A phenylalanine sat at the center of this site, on a helix with leucine and valine neighbors, between a polar loop on one side and a charged stretch on the other. The target was the THUMP domain of ribosomal RNA large subunit methyltransferase K/L from Buchnera aphidicola subsp. Acyrthosiphon pisum, and the binder was a 116-residue nanobody.

Target sequence: LLYKSLMWSRIASRIYLCIKIFTINNIDDLYDHVYSINWTEIFHIHNTFLVNFKGTNNFIRNSLFGALVTKDAIIDQFQNKYASRPNVNLIEPDIRIKLVLLNNNILHIMLDL

Starting nanobody: QVQLQESGGGLVQPGGSLRLSCAASGDVSRIRLVGWYRQSPGKQRELVATITDGGTTDHVYSVKGRFTISRENAKNAWYLQMNSLKPEDTGVYYCHAYIRRSGESWGQGTQVTVSS

Structure prediction before any mutation:
Amino acid sequence: LLYKSLMWSRIASRIYLCIKIFTINNIDDLYDHVYSINWTEIFHIHNTFLVNFKGTNNFIRNSLFGALVTKDAIIDQFQNKYASRPNVNLIEPDIRIKLVLLNNNILHIMLDL
Amino acid sequence: QVQLQESGGGLVQPGGSLRLSCAASGDVSRIRLVGWYRQSPGKQRELVATITDGGTTDHVYSVKGRFTISRENAKNAWYLQMNSLKPEDTGVYYCHAYIRRSGESWGQGTQVTVSS
Repeated sequence: LLYKSLMWSRIASRIYLCIKIFTINNIDDLYDHVYSINWTEIFHIHNTFLVNFKGTNNFIRNSLFGALVTKDAIIDQFQNKYASRPNVNLIEPDIRIKLVLLNNNILHIMLDL
Repeated sequence: QVQLQESGGGLVQPGGSLRLSCAASGDVSRIRLVGWYRQSPGKQRELVATITDGGTTDHVYSVKGRFTISRENAKNAWYLQMNSLKPEDTGVYYCHAYIRRSGESWGQGTQVTVSS
């Protein structure tokens, strides 16, 4: 059953694991909600990661801005716990984190498996 | 705390050039991203170009080939070189910075008017 579930997930073009869904009202909300997720239990400091951010709104007018705030929140959590940080890999990261900001300011945070 | 001040706006004829400057004061070492935005009358503020602390630039389609964002490290300043200006480029241009652990900062804006 587990192996069948994994095979069917691979037949779909992408495998996403939803971590959290919340409404954001400003850039500080983005940082705070990302920081509230326990990233140190999701992946190891020696893993590499990449943040993709899709969508814009009235206070995140540039998706790169959203991605950098998210990246910094994750890094800050590792630095606060371990005094060290995981590295980013733009090409072949171990962990791909995807955020999708919808037009009603609902933010989906997912792992791209 | 980072404060931003834009300068270099003005009135210019179509086809002309302007260079906007954004001067930062405060702890500029934590600036992760600088962007230029513009607001035309009756429209929302829109992205024009960005530059990261690593020097990677990006420009929106409508200004590619005409506008260039850059940074001068020695002066803690960012620039928007605007060439081949068109009337539709008219608006107030704003500098924006994302500062790690400090949030964001906006300048007060500088008016650019492209008119005969």

Every structure and binding verdict here came from prediction, and none from measurement. Residues are numbered sequentially along each chain, without an antibody scheme.

In the starting model, the target's Phe65 was surrounded by the binder's Leu33 from CDR1 and His96, Tyr98 and Glu104 from CDR3. The binder's Arg32 and Arg100 faced the charged stretch of Lys71, Asp72 and Asp76, while framework residues met the target loop at Arg61 and Asn62. This nanobody was the first working design.

## Trial 1: R32P

R32P, in CDR1, was predicted to be strongly deleterious and was dropped. The binder's Arg32 had formed a salt bridge with the target's Asp72 while lying near the like-charged Lys71. The variant could not be placed reliably on the target. Proline removes the charge and restricts the backbone, and either might have mattered.

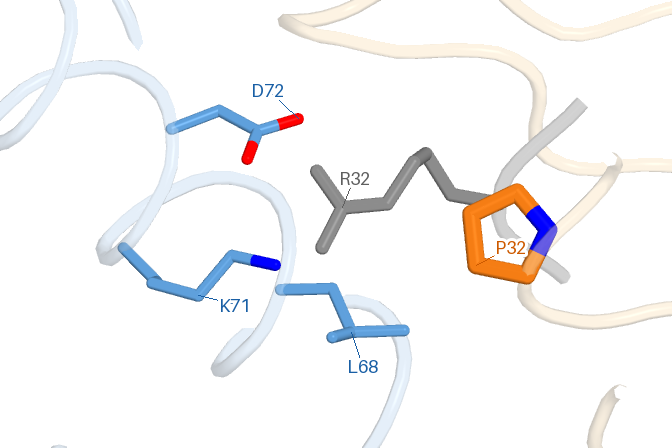
R32P near the target's Leu68, Lys71 and Asp72, with the old side chain in gray, the new one in orange and target residues in blue. Only one of the repeated predictions is pictured each time, with dashes for its possible hydrogen bonds; some don't hold up in repeat predictions, and the text doesn't count them.

## Trial 2: R32Y and L33Y

Pairing R32Y with L33Y gave a far poorer predicted binder, with no trustworthy pose, and neither was kept. Tyrosine could not reproduce Arg32's salt bridge, and a larger ring may have fitted badly where the binder's Leu33 had rested against the target's Phe65 and Leu68. The two effects could not be separated.

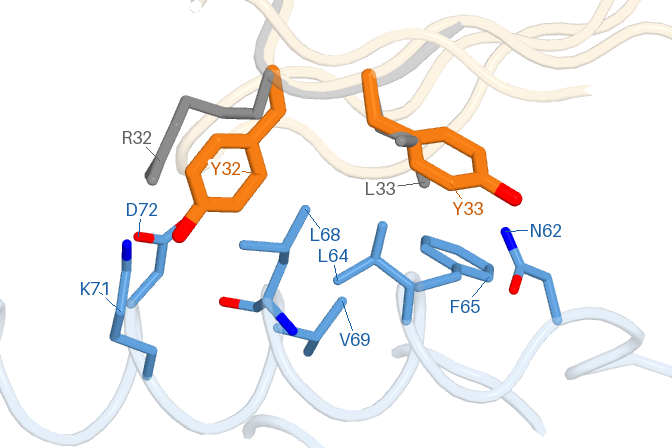
L33Y and R32Y laid onto the earlier pose, near the target's Phe65, Leu68, Lys71 and Asp72.

## Trial 3: R32K

R32K was predicted to impair binding severely and was discarded. Lysine retained the positive charge but only grazed the target's Asp72, and the binder's Arg100 lost its hydrogen bond to the target's Gln79. Arginine's longer reach and broad guanidinium group probably made a pairing that lysine could not.

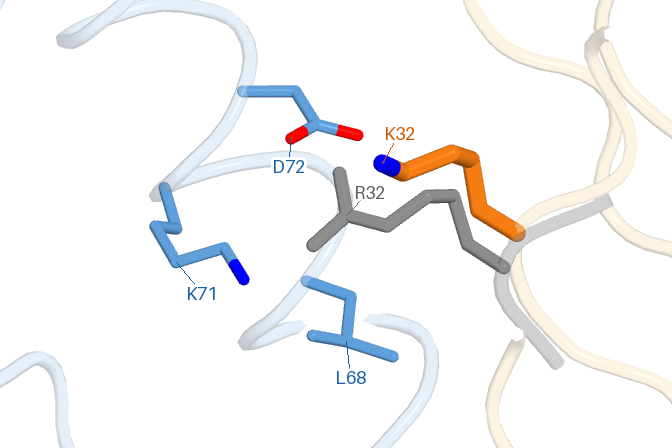
R32K beside the target's Leu68, Lys71 and Asp72.

## Trial 4: R100I and E104I

The CDR3 substitutions R100I and E104I were together computed to be highly unfavorable and were set aside. The binder's Arg100 had formed salt bridges with the target's Asp72 and Asp76, and Glu104 had leaned on Phe65. No dependable pose emerged. Isoleucine offers carboxylates no polar partner, a plausible cost, although the change at 104 may also have contributed.

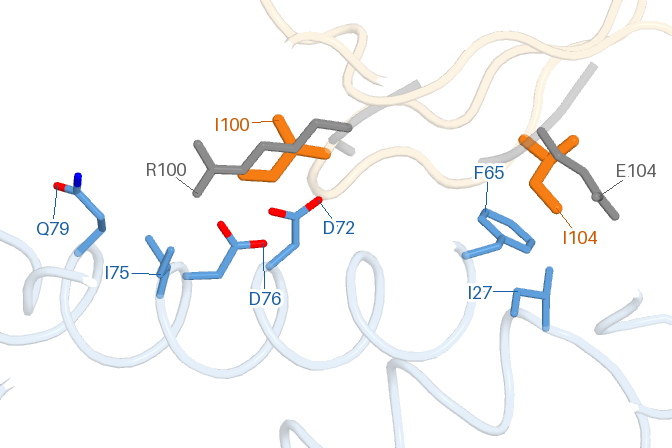
R100I and E104I with the target's Phe65, Asp72, Asp76 and Gln79.

## Trial 5: Y98F

On its own, Y98F in CDR3 made a much poorer predicted binder and was rejected. The binder's Tyr98 had lain across the target's Phe65, Leu68, Val69 and Asp72, hydrogen-bonding to the aspartate. Phenylalanine lacks only the hydroxyl, yet the binding mode became uncertain, which suggested that this hydrogen bond helped anchor the ring.

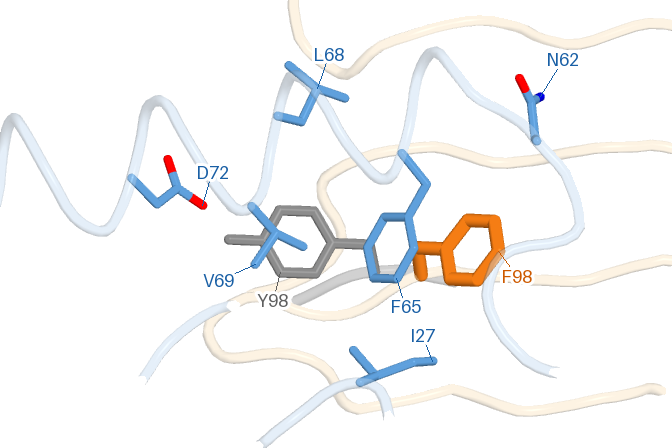
Y98F against the target's Phe65, Leu68, Val69 and Asp72.

## Trial 6: T52S and R100Y

T52S with R100Y was predicted to be deleterious, leaving the working design unchanged. In CDR2, Thr52 had brushed the target's Leu64, whereas serine made no lasting contact. Tyr100 lay against the target's Asp72 and Asp76 and hydrogen-bonded to Asp76, replacing arginine's salt bridges and its bond to Gln79. Either substitution could have carried the cost.

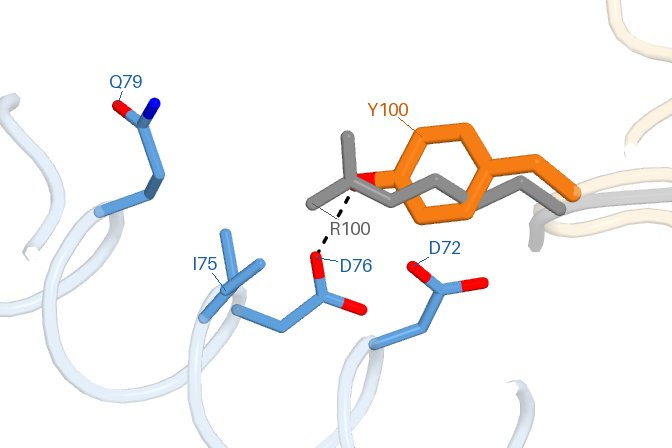
R100Y near the target's Asp72, Asp76 and Gln79.

## Trial 7: Y98F and E104F

A large impairment of binding was predicted for Y98F plus E104F, and the pair was dropped. The nanobody shifted: Phe98 and Phe104 left the target's Phe65 and met its Tyr31, with Phe104 also reaching Ile27, Asp28 and Val69. The hydrogen bond from position 98 to Asp72 disappeared, as did Leu33's contact with Leu68.

The target's Arg61 traded the binder's Tyr37 and Arg45 for Leu47, Asp58 and His59. The new contacts apparently did not make up for the original arrangement.

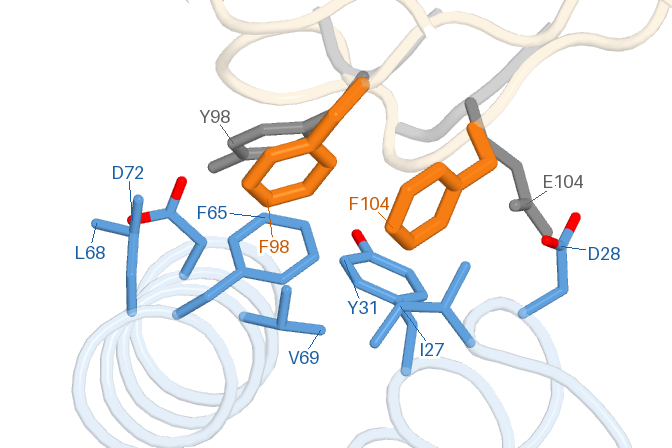
Y98F and E104F with the old binder laid onto the new pose, near the target's Ile27, Tyr31, Phe65, Val69 and Asp72.

## Trial 8: R32Q and Y98F

Combining R32Q and Y98F was computed to be very unfavorable, and neither was retained. The pair removed Arg32's charge and Tyr98's hydroxyl, both directed at the target's Asp72, and the model settled on no convincing pose. Since Y98F alone had done similar damage, little could be learned about glutamine.

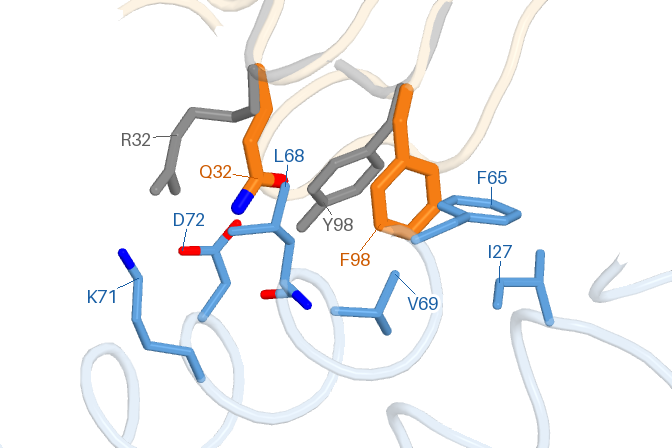
Y98F and R32Q laid onto the earlier pose, near the target's Phe65, Lys71 and Asp72.

## Trial 9: L33S and R100Y

L33S together with R100Y was predicted to impair binding greatly and was discarded. Its placement was too uncertain for contacts to be read. Small, polar serine probably could not cover the target's Phe65 and Leu68 as Leu33 had, but Arg100's salt bridges were removed at the same time.

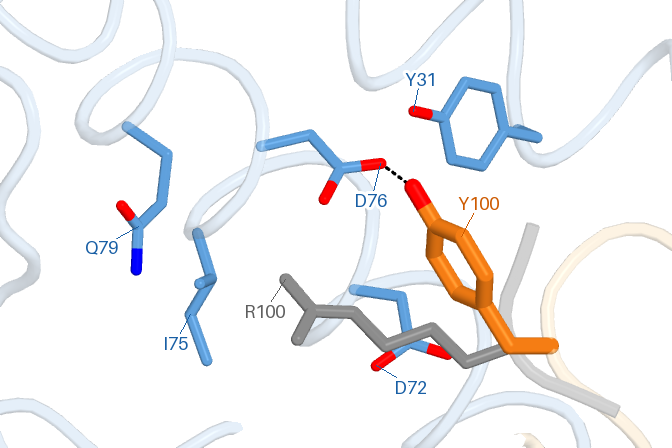
R100Y with the target's Asp72, Asp76 and Gln79.

## Trial 10: R100Y and R101L

R100Y and R101L, both in CDR3, were predicted to be neutral as a pair and were not adopted. Tyr100 again lay on the target's Asp72 and Asp76 and hydrogen-bonded to the latter. Leu101 lost arginine's faint contact with Asp76, while the binder's Trp106 gained one with the target's Arg61. Salt bridges from position 100 thus appeared replaceable in this setting.

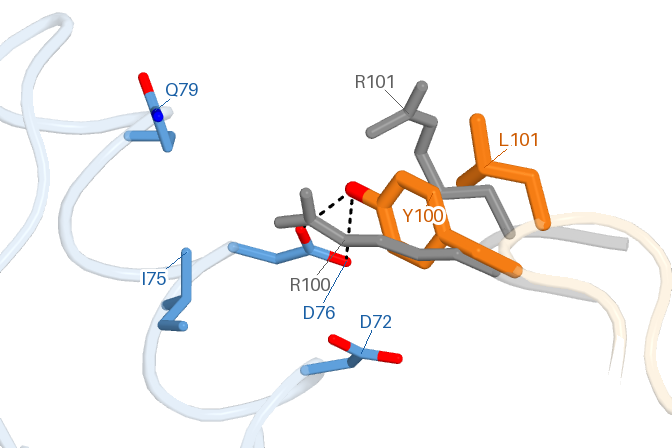
R100Y and R101L near the target's Asp72, Asp76 and Gln79.

## Trial 11: R32E and R100K

With R32E and R100K, predicted binding was essentially unchanged, and the working design stayed. Glu32 reversed arginine's relationships, forming a salt bridge with the target's Lys71 while sitting near the like-charged Asp72. Lys100 kept the salt bridges to Asp72 and Asp76 but not the bond to Gln79. Position 32 seemed able to use either neighboring charge, provided it reached one.

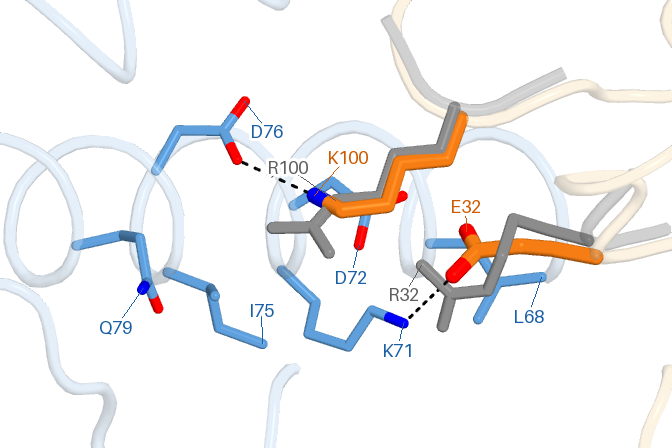
R100K and R32E near the target's Lys71, Asp72, Asp76 and Gln79.

## Trial 12: D53S and T56I

The CDR2 pair D53S and T56I yielded a poorer predicted binder and was set aside. Neither position held a stable contact with the target before or after. The binder's Arg100 lost its hydrogen bond to the target's Gln79, but that bond had also gone in the neutral trials, so the contacts left this result unexplained.

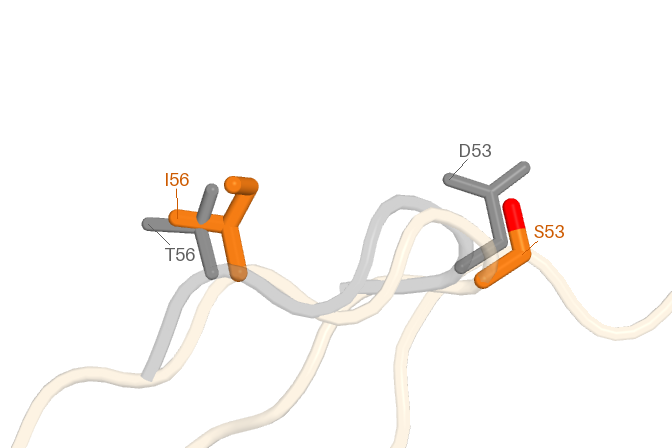
D53S and T56I, with no target residue close enough to be drawn.

## Trial 13: Y98N

Y98N was computed to be strongly unfavorable and was rejected. No reliable pose was found. Asparagine can donate a hydrogen bond, but it was probably too short to reach the target's Asp72 and cover Phe65, Leu68 and Val69. Taken with Y98F, this suggested that both tyrosine's ring and its hydroxyl mattered.

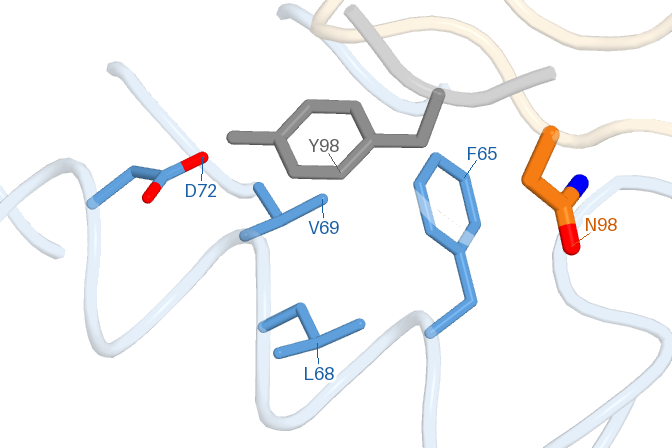
Y98N beside the target's Phe65, Leu68, Val69 and Asp72.

## Trial 14: Y98S and R101Y

Y98S with R101Y was predicted to be highly deleterious and was not carried forward. The model could not position this variant with confidence. Arg101 had only skimmed the target's Asp76, so losing Tyr98's broad contact with the helix was the likelier cause, though the trial did not isolate it.

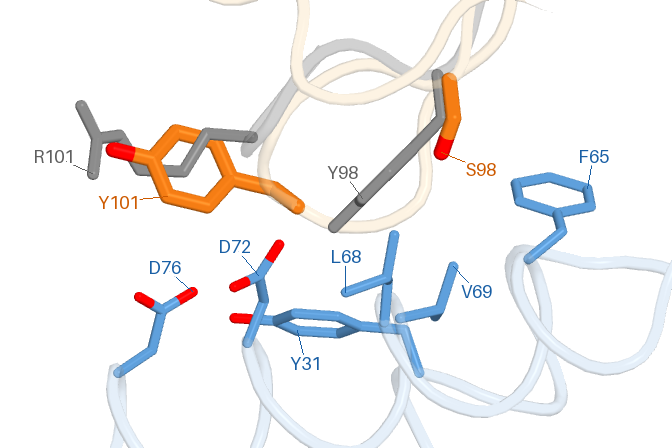
R101Y and Y98S laid onto the earlier pose, near the target's Phe65, Val69, Asp72 and Asp76.

## Trial 15: T50S

T50S, in CDR2, was predicted to improve binding, and the variant became the working design. Threonine had scarcely met the target's Asn62, whereas serine hydrogen-bonded to it, and the binder's Thr52 settled against the target's Leu64. Removing the branching methyl may have let the polar group turn toward the asparagine.

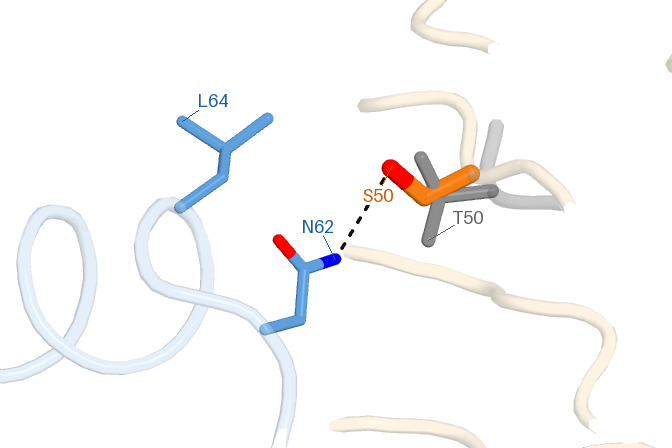
T50S near the target's Asn62 and Leu64.

## Trial 16: S50H and R100Y

Adding S50H and R100Y gave a better predicted binder, and both entered the working design. His50 preserved the hydrogen bond to the target's Asn62 and took over the Leu64 contact from the binder's Thr52. Tyr100 exchanged arginine's salt bridges for packing against Asp72 and Asp76 and a hydrogen bond to Asp76. Both rings plausibly combined surface coverage with polar bonding, but the gain belonged to the pair.

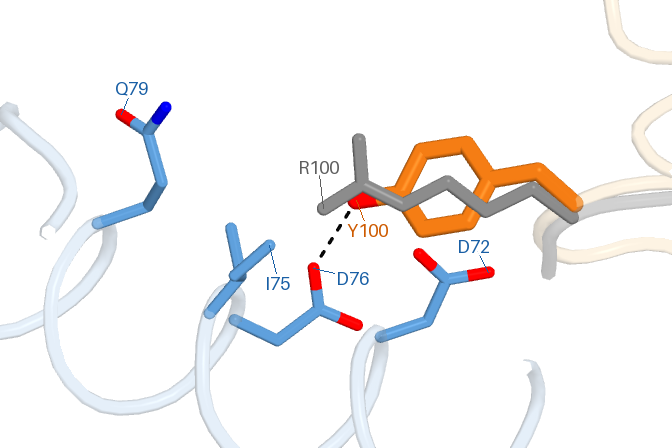
R100Y beside the target's Asp72, Asp76 and Gln79.

## Trial 17: T56I and Y100R

T56I with Y100R was computed to be far less favorable, so the working design kept Thr56 and Tyr100. Arg100 restored the salt bridges to the target's Asp72 and Asp76 in place of tyrosine's hydrogen bond, and Ile56 stayed clear of the target. These contacts did not explain so large a drop. T56I had also been present in trial 12, but was never tested alone.

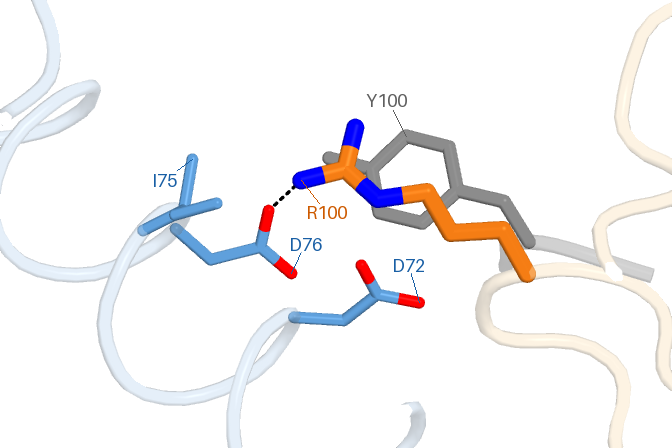
Y100R near the target's Asp72, Ile75 and Asp76.

## The resulting design

The best design came from trial 16 and differed from the start by T50H and R100Y. It was a far better predicted binder, with a confidently modelled interface in which the binder's Arg101 also formed a salt bridge with the target's Asp76 and Leu33 reached Leu64.

Final nanobody: QVQLQESGGGLVQPGGSLRLSCAASGDVSRIRLVGWYRQSPGKQRELVAHITDGGTTDHVYSVKGRFTISRENAKNAWYLQMNSLKPEDTGVYYCHAYIYRSGESWGQGTQVTVSS

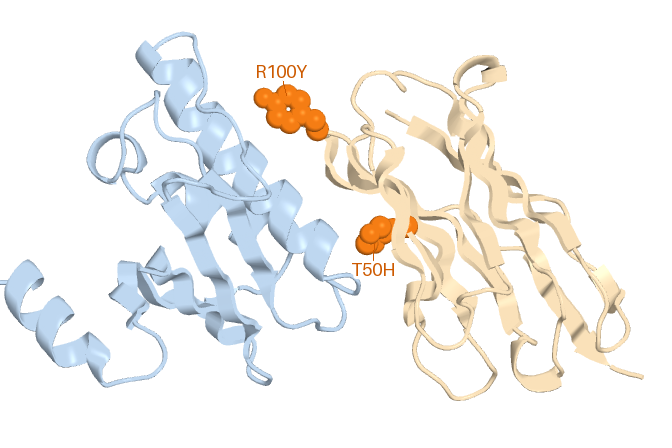
The whole final complex, with the target in pale blue, the binder in pale orange and the side chains that differ from the start as orange spheres.

## What the target wanted

The predictions favored tyrosine at binder position 98, with its ring on the target's Phe65, Leu68 and Val69 and its hydroxyl at Asp72. Leu33, His96 and Glu104 completed the cover of Phe65, while Tyr37, Arg45 and Leu47 held the Arg61 and Asn62 loop. Position 50 did best with a hydrogen-bonding partner for Asn62, either serine or, alongside Tyr100, histidine that also reached Leu64.

On the charged side, the predictions favored a salt bridge from position 32, through arginine or, when paired with Lys100, glutamate. Position 100 suited a long side chain with a polar end for Asp76, and did not need a charge. They argued against replacing Tyr98 and against proline or lysine at 32. Replacing Leu33, placing hydrophobic residues at 104 and introducing Ile56 also went with poorer predicted binding, although these were seen only in combinations.